Student: The target is a nucleoside diphosphate kinase regulator from Devosiaceae, and the binder is a helical minibinder of 70 residues.

Target sequence: MSKSSEPRILLGETEHQTLLSLARSGRGEALLVELERARIVPDRKVPDDAVRMGARVTYLADGRREVTVRLVYPAEADIAEGRISVLTPVGTALLGLRPGQSIAFEAPDGSERSLTVKSVEAGSLKALPCPRGPGAPK

Starting design: SYFYRRIFNILFDYFDIIKYLVYKSGGDTDKWKQFIEEFLINYGFMGLEDYLTDDFIKELYQMFKDLINQ

The predicted pose of the binder on its target:
Amino acid sequence: MSKSSEPRILLGETEHQTLLSLARSGRGEALLVELERARIVPDRKVPDDAVRMGARVTYLADGRREVTVRLVYPAEADIAEGRISVLTPVGTALLGLRPGQSIAFEAPDGSERSLTVKSVEAGSLKALPCPRGPGAPK
Amino acid sequence: SYFYRRIFNILFDYFDIIKYLVYKSGGDTDKWKQFIEEFLINYGFMGLEDYLTDDFIKELYQMFKDLINQ
Repeated sequence: MSKSSEPRILLGETEHQTLLSLARSGRGEALLVELERARIVPDRKVPDDAVRMGARVTYLADGRREVTVRLVYPAEADIAEGRISVLTPVGTALLGLRPGQSIAFEAPDGSERSLTVKSVEAGSLKALPCPRGPGAPK
Repeated sequence: SYFYRRIFNILFDYFDIIKYLVYKSGGDTDKWKQFIEEFLINYGFMGLEDYLTDDFIKELYQMFKDLINQ
């Protein structure tokens, strides 16, 4: 079954700790499941083309429409600016994928949807300090 | 009508986000439509954006603006 064989995500140690704290704070059940399966590596060993926090991701929604988003923590989310929270169904599904990979996920209405990652541009988070600290939106 | 009600109910379930998008659109119908399309796709309701006719998108804007003003 494709869901039982879905890839384990590779996460840097820093993001794993932050994401665990987030997933335990409330609405992170799907994310928590993914984090339990995660393979934890030093931050700099995460592949450059893997979807991680801060990445700009272009994906094909249900085989139809290409969409480009930046994957962020909930406090930084802003649909009007193209930033989606990792806690959304699409955000959780994108985490850890690489170009060419597809995944099925459950939409909030119970329907099964799919996406395919087309391209990933790593965010600048690994090279720059966070200007406001985690969870501090403008 | 079935899809219109489904879309409305979805947006209402995320009212705080939709309220923000009404504000960010500033009454610009094109921006409003784009925001709702991106919301539907990114929150996993992809496909429903096909039902956002010009008349429906304007009706949605007015409905949520009225709800905000209650």

What is the site like?

Tutor: It combines strands and loops with a little helix. The target offers nonpolar side chains such as Val67, Val69, Ile79, Ala80 and Pro108, alongside acidic Asp78, Glu81 and Asp109 and basic Arg64, Arg65 and Arg113. All structures and binding effects here are computed, and none has been tested experimentally.

Student: With the starting design as the current lead, what is the net effect of Y20H?

Tutor: A predicted gain in binding, so Y20H is carried forward. On the binder's second helix, Tyr20 lies against the target's Asp78 and hydrogen-bonds to it, and His20 does the same. The smaller polar ring may suit this acidic loop, but the contacts alone don't explain the gain.

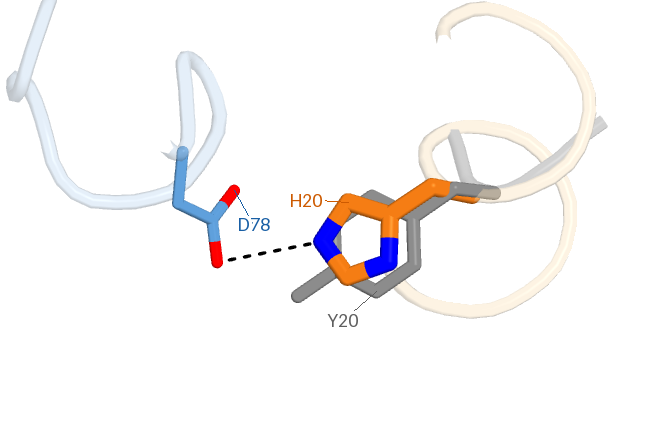
Y20H beside the target's Asp78, with the old side chain in gray, the new one in orange and the target in blue. Only one of the repeated predictions is pictured each time, with dashes for its possible hydrogen bonds; some don't hold up in repeat predictions, and the text doesn't count them.

Student: Is E37A/Y43I expected to keep, gain or lose binding?

Tutor: It is expected to lose binding. Both edits are in the binder's third helix. Ala37 gives up the salt bridge to the target's Arg65, and Ile43 only grazes the target's Pro89 and Pro108, whereas tyrosine rests against its Ile79 and Thr88. The binder's Asn42 switches hydrogen-bond partners and its Leu21 gains a contact, apparently without compensating. Either edit could be responsible.

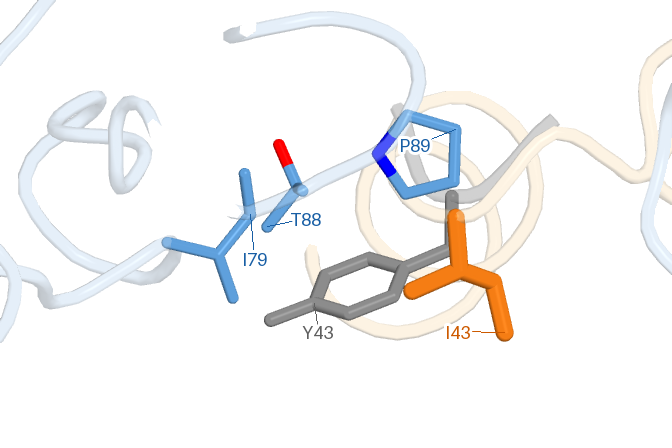
Y43I with the target's Ile79, Thr88 and Pro89.

Student: Is the K24H/F35L variant predicted to bind more strongly?

Tutor: No, far more weakly, and it has no reliable modeled position on the target. In the current lead, Lys24 forms salt bridges with the target's Asp78 and Glu81, and joins the binder's Phe35 against the target's Ala80. Histidine is shorter and mostly uncharged, so it probably cannot keep those bridges, though F35L may contribute too.

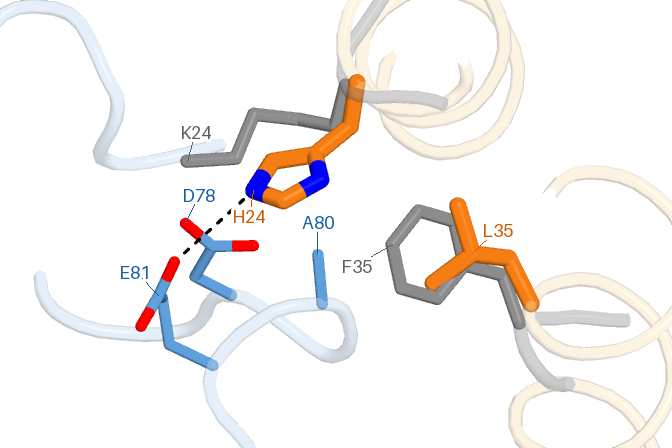
K24H/F35L with the target's Asp78, Ala80 and Glu81.

Student: Would leaving R6G/F45V off the panel mean missing a better binder?

Tutor: No, predicted binding falls sharply, and no convincing complex emerges. The binder's Arg6 normally pairs with the target's Asp109, while its Phe45 covers the target's Pro108. Glycine removes the charge and may loosen the first helix, and valine lacks the ring's reach. Together they plausibly release that target loop.

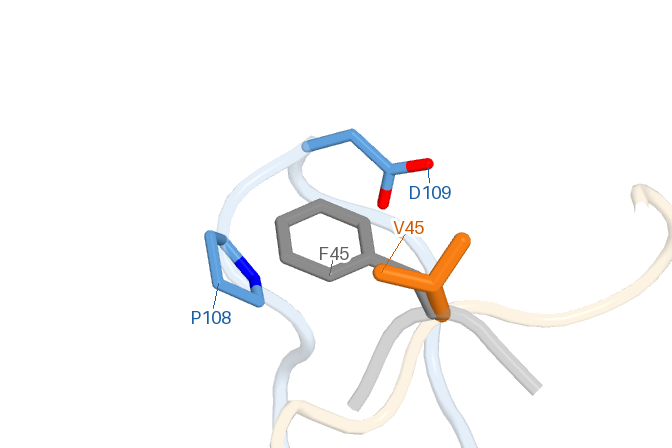
F45V near the target's Pro108 and Asp109, with the variant overlaid on the current lead's pose.

Student: What is your verdict on K24R/F35L: a help, a hindrance or neither?

Tutor: A predicted hindrance. The binder's Arg24 keeps the bridges to the target's Asp78 and Glu81. Both new side chains still meet the target's Ala80, although the binder's Leu21 no longer does. The loss is milder than with K24H/F35L, which suggests that a long, positive side chain matters at 24. The remaining loss could come from either edit.

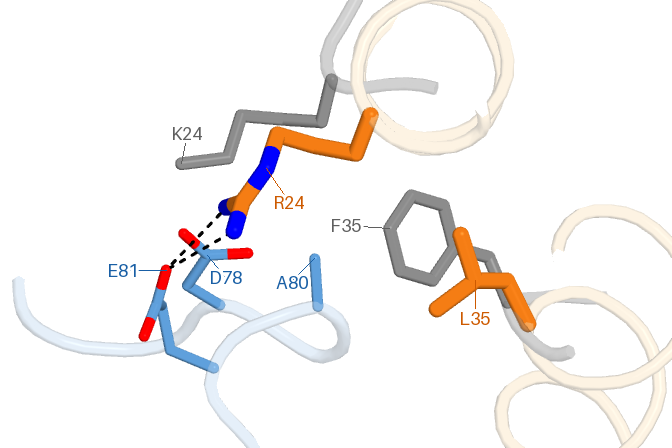
K24R/F35L with the target's Asp78, Ala80 and Glu81.

Student: What net effect does E38Q/D50N have?

Tutor: Essentially none is predicted, so the current lead stays. Binder position 38 only skims the target's Ile79, as acid or amide. In the binder's fourth helix, Asn50 loses aspartate's salt bridge to the target's Arg64. That bridge may be worth little, or the edits may offset each other.

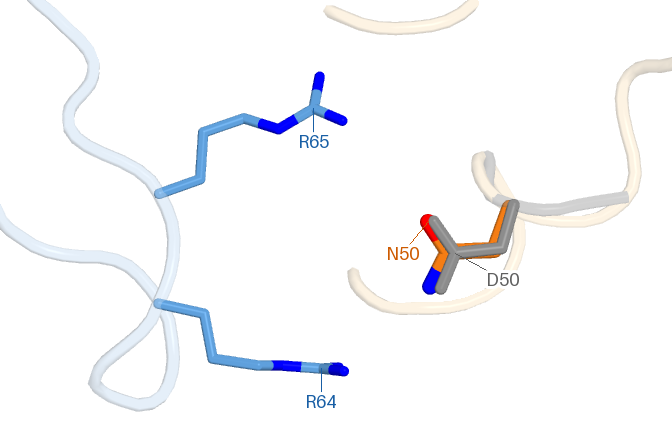
D50N with the target's Arg64 and Arg65.

Student: Should I expect L21E to keep, gain or lose binding?

Tutor: Expect a large loss, with no dependable bound arrangement. Leu21, on the binder's second helix, sits against the target's Ala80. Glutamate would put a negative charge on that nonpolar spot, close to the target's acidic Asp78 and Glu81. Charge burial and repulsion are both plausible costs.

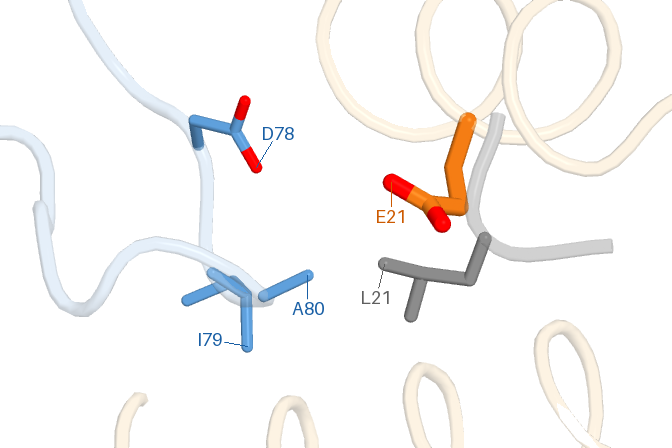
L21E with the target's Asp78, Ile79 and Ala80.

Student: Does G44I bind more strongly in the predictions?

Tutor: No, it is predicted to bind much more weakly, and its placement is uncertain. Gly44 lies in the loop between the binder's third and fourth helices, just brushing the target's Val90, Phe105, Ala107, Pro108 and Arg113. There may be no room for a side chain, or the turn may need backbone angles that favor glycine.

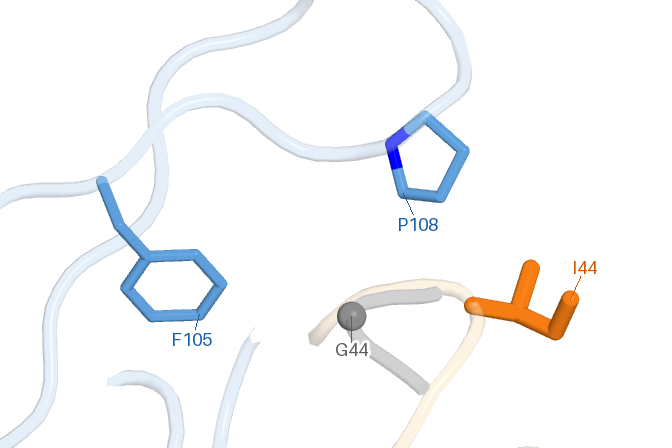
G44I near the target's Phe105 and Pro108, with the variant overlaid on the current lead's pose.

Student: If I skip F39M/G47Y, do I miss a better binder?

Tutor: No, computed binding drops steeply, leaving no trustworthy pose. In the current lead, Phe39 leans on the target's Ile79, and the binder's Gly47 lies just within reach of the target's Arg64. Tyrosine could crowd that approach, and methionine could be a poorer partner for isoleucine. This variant cannot separate the two.

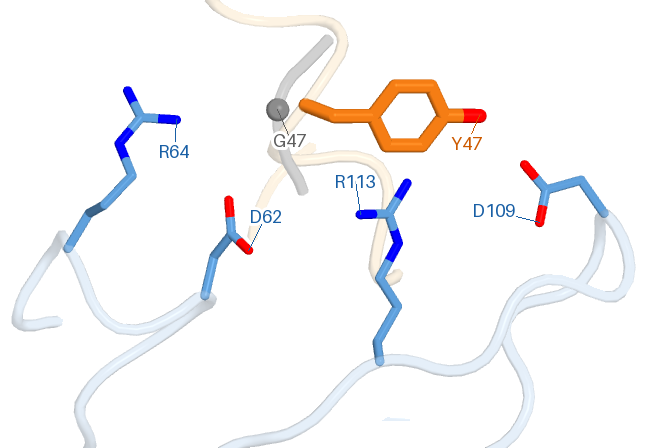
G47Y near the target's Asp62, Arg64, Asp109 and Arg113, with the variant overlaid on the current lead's pose.

Student: Does F45Y help, hinder or do neither?

Tutor: Neither, by prediction, so it is not adopted here. Either ring at binder position 45 covers the target's Pro108, as aromatic rings often do with proline. The binder's Ile41 loses contact with the target's Val67 at no evident net cost.

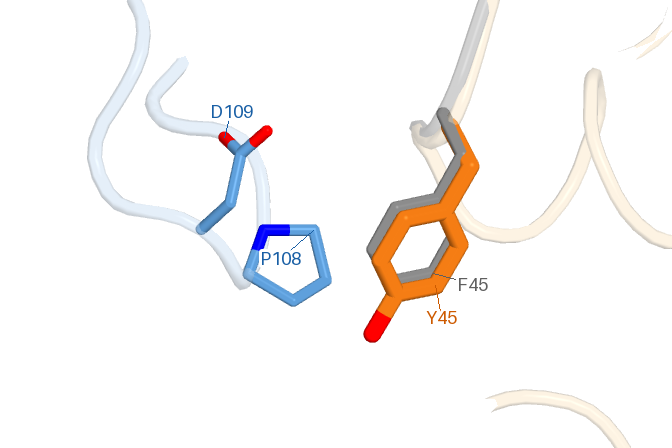
F45Y with the target's Pro108 and Asp109.

Student: What is the net effect of putting E49V into the current lead?

Tutor: A predicted gain, and E49V joins Y20H. On the binder's fourth helix, Val49 still lies against the target's Arg65 but cannot form glutamate's salt bridge, and the binder's Glu37 loses its bridge there too. Meanwhile, the binder's Asn42 gains a backbone-to-backbone hydrogen bond with the target's Val90, and its Leu21 reaches the target's Ile79. The binder's Met46 trades the target's Phe105 for Arg113. A better overall fit may outweigh the lost charge pairs.

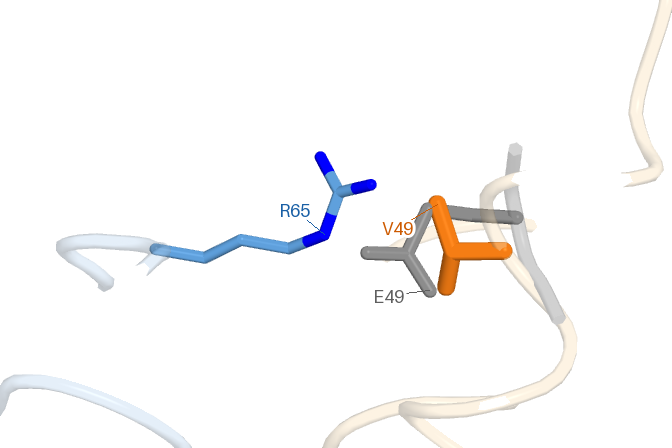
E49V beside the target's Arg65.

Student: Is G44D likely to keep, gain or lose binding?

Tutor: A large loss is predicted, with no credible complex. Glycine at this binder position makes only glancing contact around the target's Val90, Phe105 and Arg113. Aspartate fares badly despite that nearby arginine, as does nonpolar isoleucine, which points to space or backbone shape as the constraint.

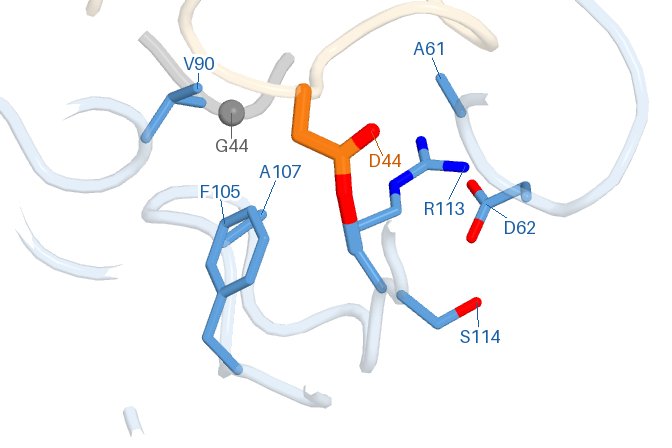
G44D with target residues including Asp62, Val90, Phe105 and Arg113.

Student: Is M46I predicted to bind more strongly?

Tutor: No, more weakly. Like methionine, the binder's Ile46 meets the target's Ala61, Asp62 and Arg113. Farther along the fourth helix, however, Val49 and Asp50 lose their contacts with the target's Arg65, although the binder's Glu37 regains its bridge. Isoleucine branches close to the backbone and may shift how this helix sits.

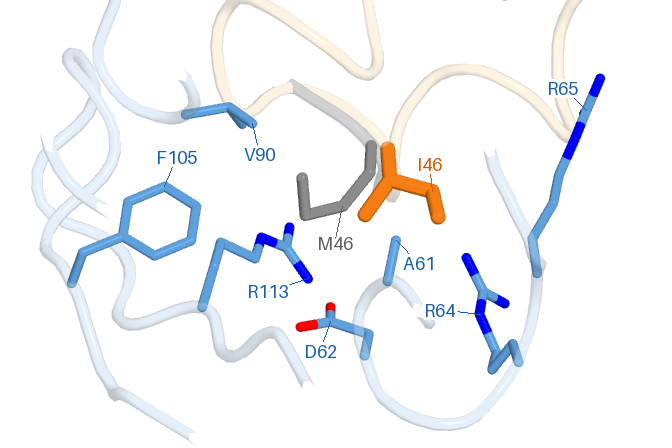
M46I with target residues including Ala61, Asp62, Arg65 and Arg113.

Student: Would leaving out E38L/F45Y mean missing a better binder?

Tutor: Yes, predicted binding improves greatly, and both edits enter the current lead. Where the binder's Glu38 hardly reaches the target, Leu38 nestles against the target's Val69 and Ile79. The binder's Asn42 adds a hydrogen bond to the target's Thr88, while its Tyr45 stays on the target's Pro108.

F45Y alone is neutral in an earlier lead, so E38L probably supplies the gain. The neutral E38Q/D50N result hints that removing the charge is not enough, and that this patch rewards a nonpolar partner.

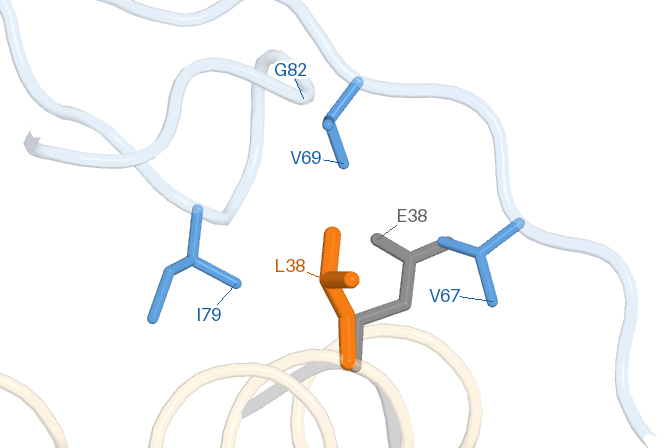
E38L with the target's Val67, Val69, Ile79 and Gly82.

Student: Is Y2F/K33Q a help, a hindrance or neither?

Tutor: Neither, in the predictions, and the current lead stands. These positions, on the binder's first and third helices, make no lasting contact with the target before or after, which probably explains their tolerance.

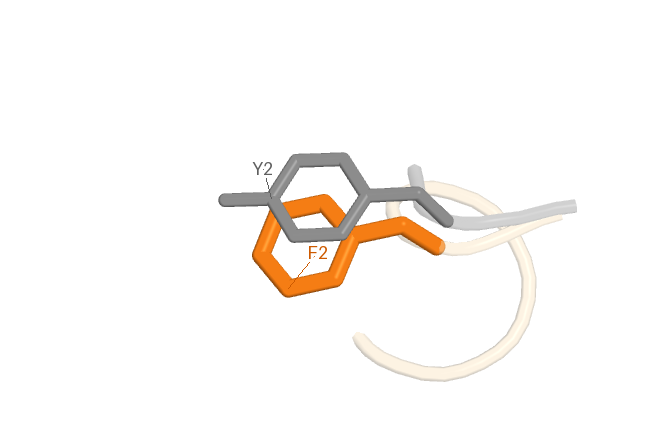
Y2F, with no target residue close enough to be drawn.

Student: What does L21V/Y43G do to binding overall?

Tutor: It brings a large predicted loss. The binder's Leu21 covers the target's Ile79 and Ala80, but the shorter valine scarcely reaches Ile79. Glycine at binder position 43 removes the ring that rests on the target's Thr88 and may also destabilize the third helix. Both edits thin the interface, and their shares are unknown.

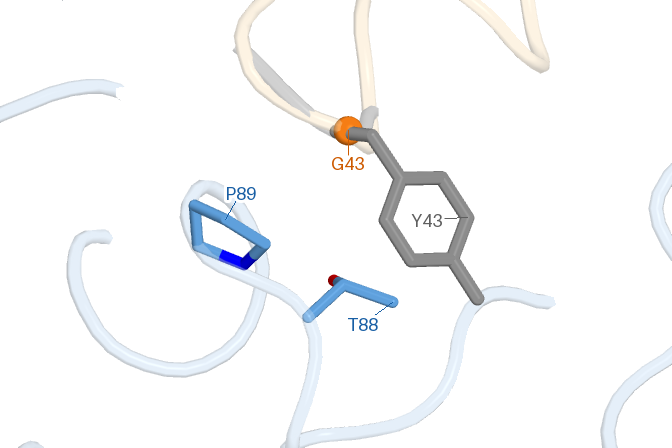
Y43G with the target's Thr88 and Pro89.

Student: Is F12L expected to keep, gain or lose binding?

Tutor: It is expected to keep it, leaving the current lead unchanged. Neither side chain at this position in the binder's first helix steadily touches the target, and leucine preserves the nonpolar character.

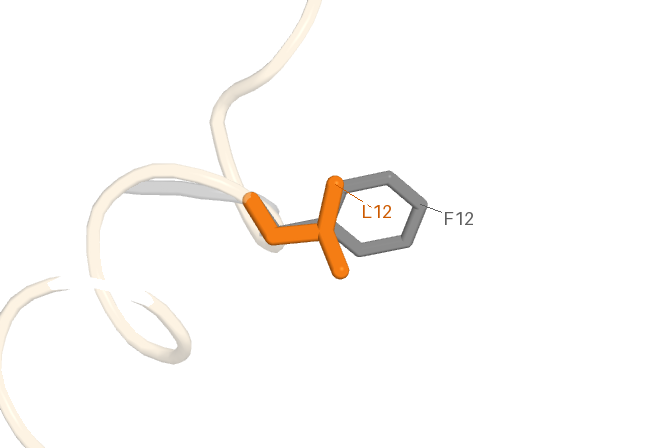
F12L, with no target residue near enough to show.

Student: Does I17Y/F39D come out as a stronger binder?

Tutor: No, it is predicted to be weaker. The binder's Ile17 only brushes the target's Ile79, while Tyr17 presses against it and hydrogen-bonds to its backbone. But the binder's Asp39 largely gives up phenylalanine's contact with that same residue, and its Ile41 leaves the target's Tyr59. Replacing a ring with a charge may cost more than tyrosine adds, though neither edit is seen alone.

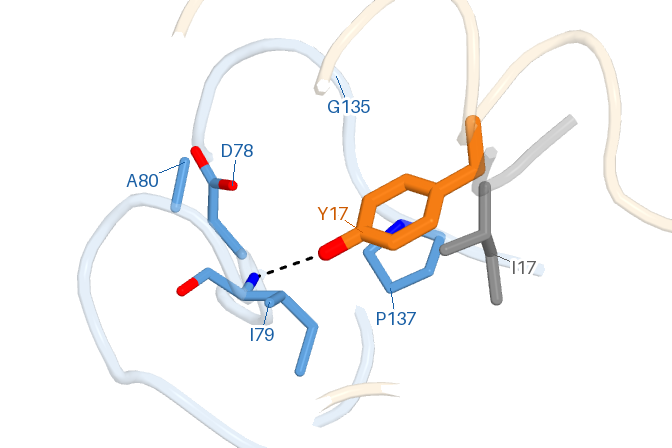
I17Y with target residues including Asp78, Ile79 and Ala80.

Student: Would I miss a better binder by omitting L21M/N42L?

Tutor: No, predicted binding declines severely, and the binder cannot be placed with confidence. Its Asn42 fits against the target's Ile84 and Thr88, hydrogen-bonds to Thr88, and makes the backbone bond to the target's Val90. Leucine's side chain cannot hydrogen-bond, which may unsettle that arrangement. The binder's Met21 could also fit the target's Ile79 and Ala80 less well than leucine.

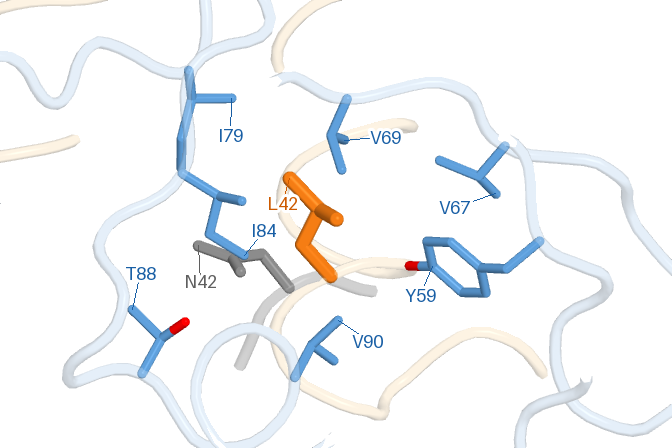
N42L with target residues including Tyr59, Ile84, Thr88 and Val90.

Student: Which design ranks best overall?

Tutor: The one carrying Y20H/E38L/F45Y/E49V. It is predicted to bind far better than the starting design, with a confidently modeled interface.

Its sequence is: SYFYRRIFNILFDYFDIIKHLVYKSGGDTDKWKQFIELFLINYGYMGLVDYLTDDFIKELYQMFKDLINQ

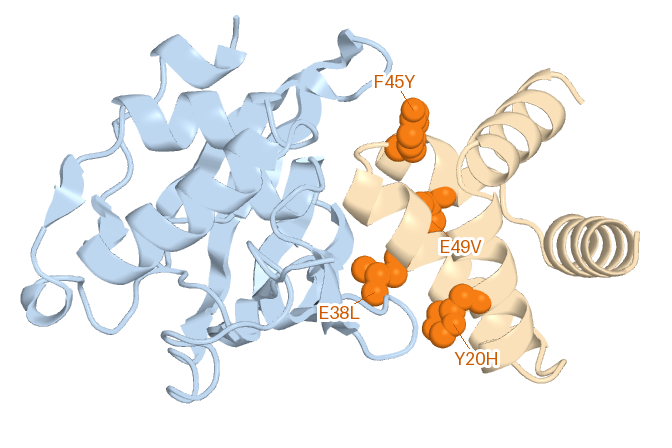
The whole final complex, with the target in pale blue, the binder in pale orange and the side chains that differ from the start as orange spheres.

Student: What does this target want from a binder?

Tutor: The predictions favor nonpolar cover over the target's Val69, Ile79 and Ala80, supplied by the binder's Leu21, Phe35, Leu38 and Phe39. Beside that patch, they favor the binder's His20 and positive Lys24 facing the target's Asp78 and Glu81. Near the target's Thr88, the best design keeps a hydrogen-bonding Asn42 and an aromatic Tyr43, followed by glycine at 44.

On the binder's fourth helix, they favor phenylalanine or tyrosine at 45 for the target's Pro108, methionine over isoleucine at 46, and valine over glutamate at 49. The binder's Gly47 stays too, as does its Arg6, paired with the target's Asp109. Many of these preferences rest on paired edits, so those at 20, 21, 44, 46 and 49 are the most direct.

The predictions argue against acids facing the nonpolar patch, side chains at 44, and trimming the large residues that contact the target. They also suggest that a salt bridge is worth giving up when the rest of the interface fits better without it.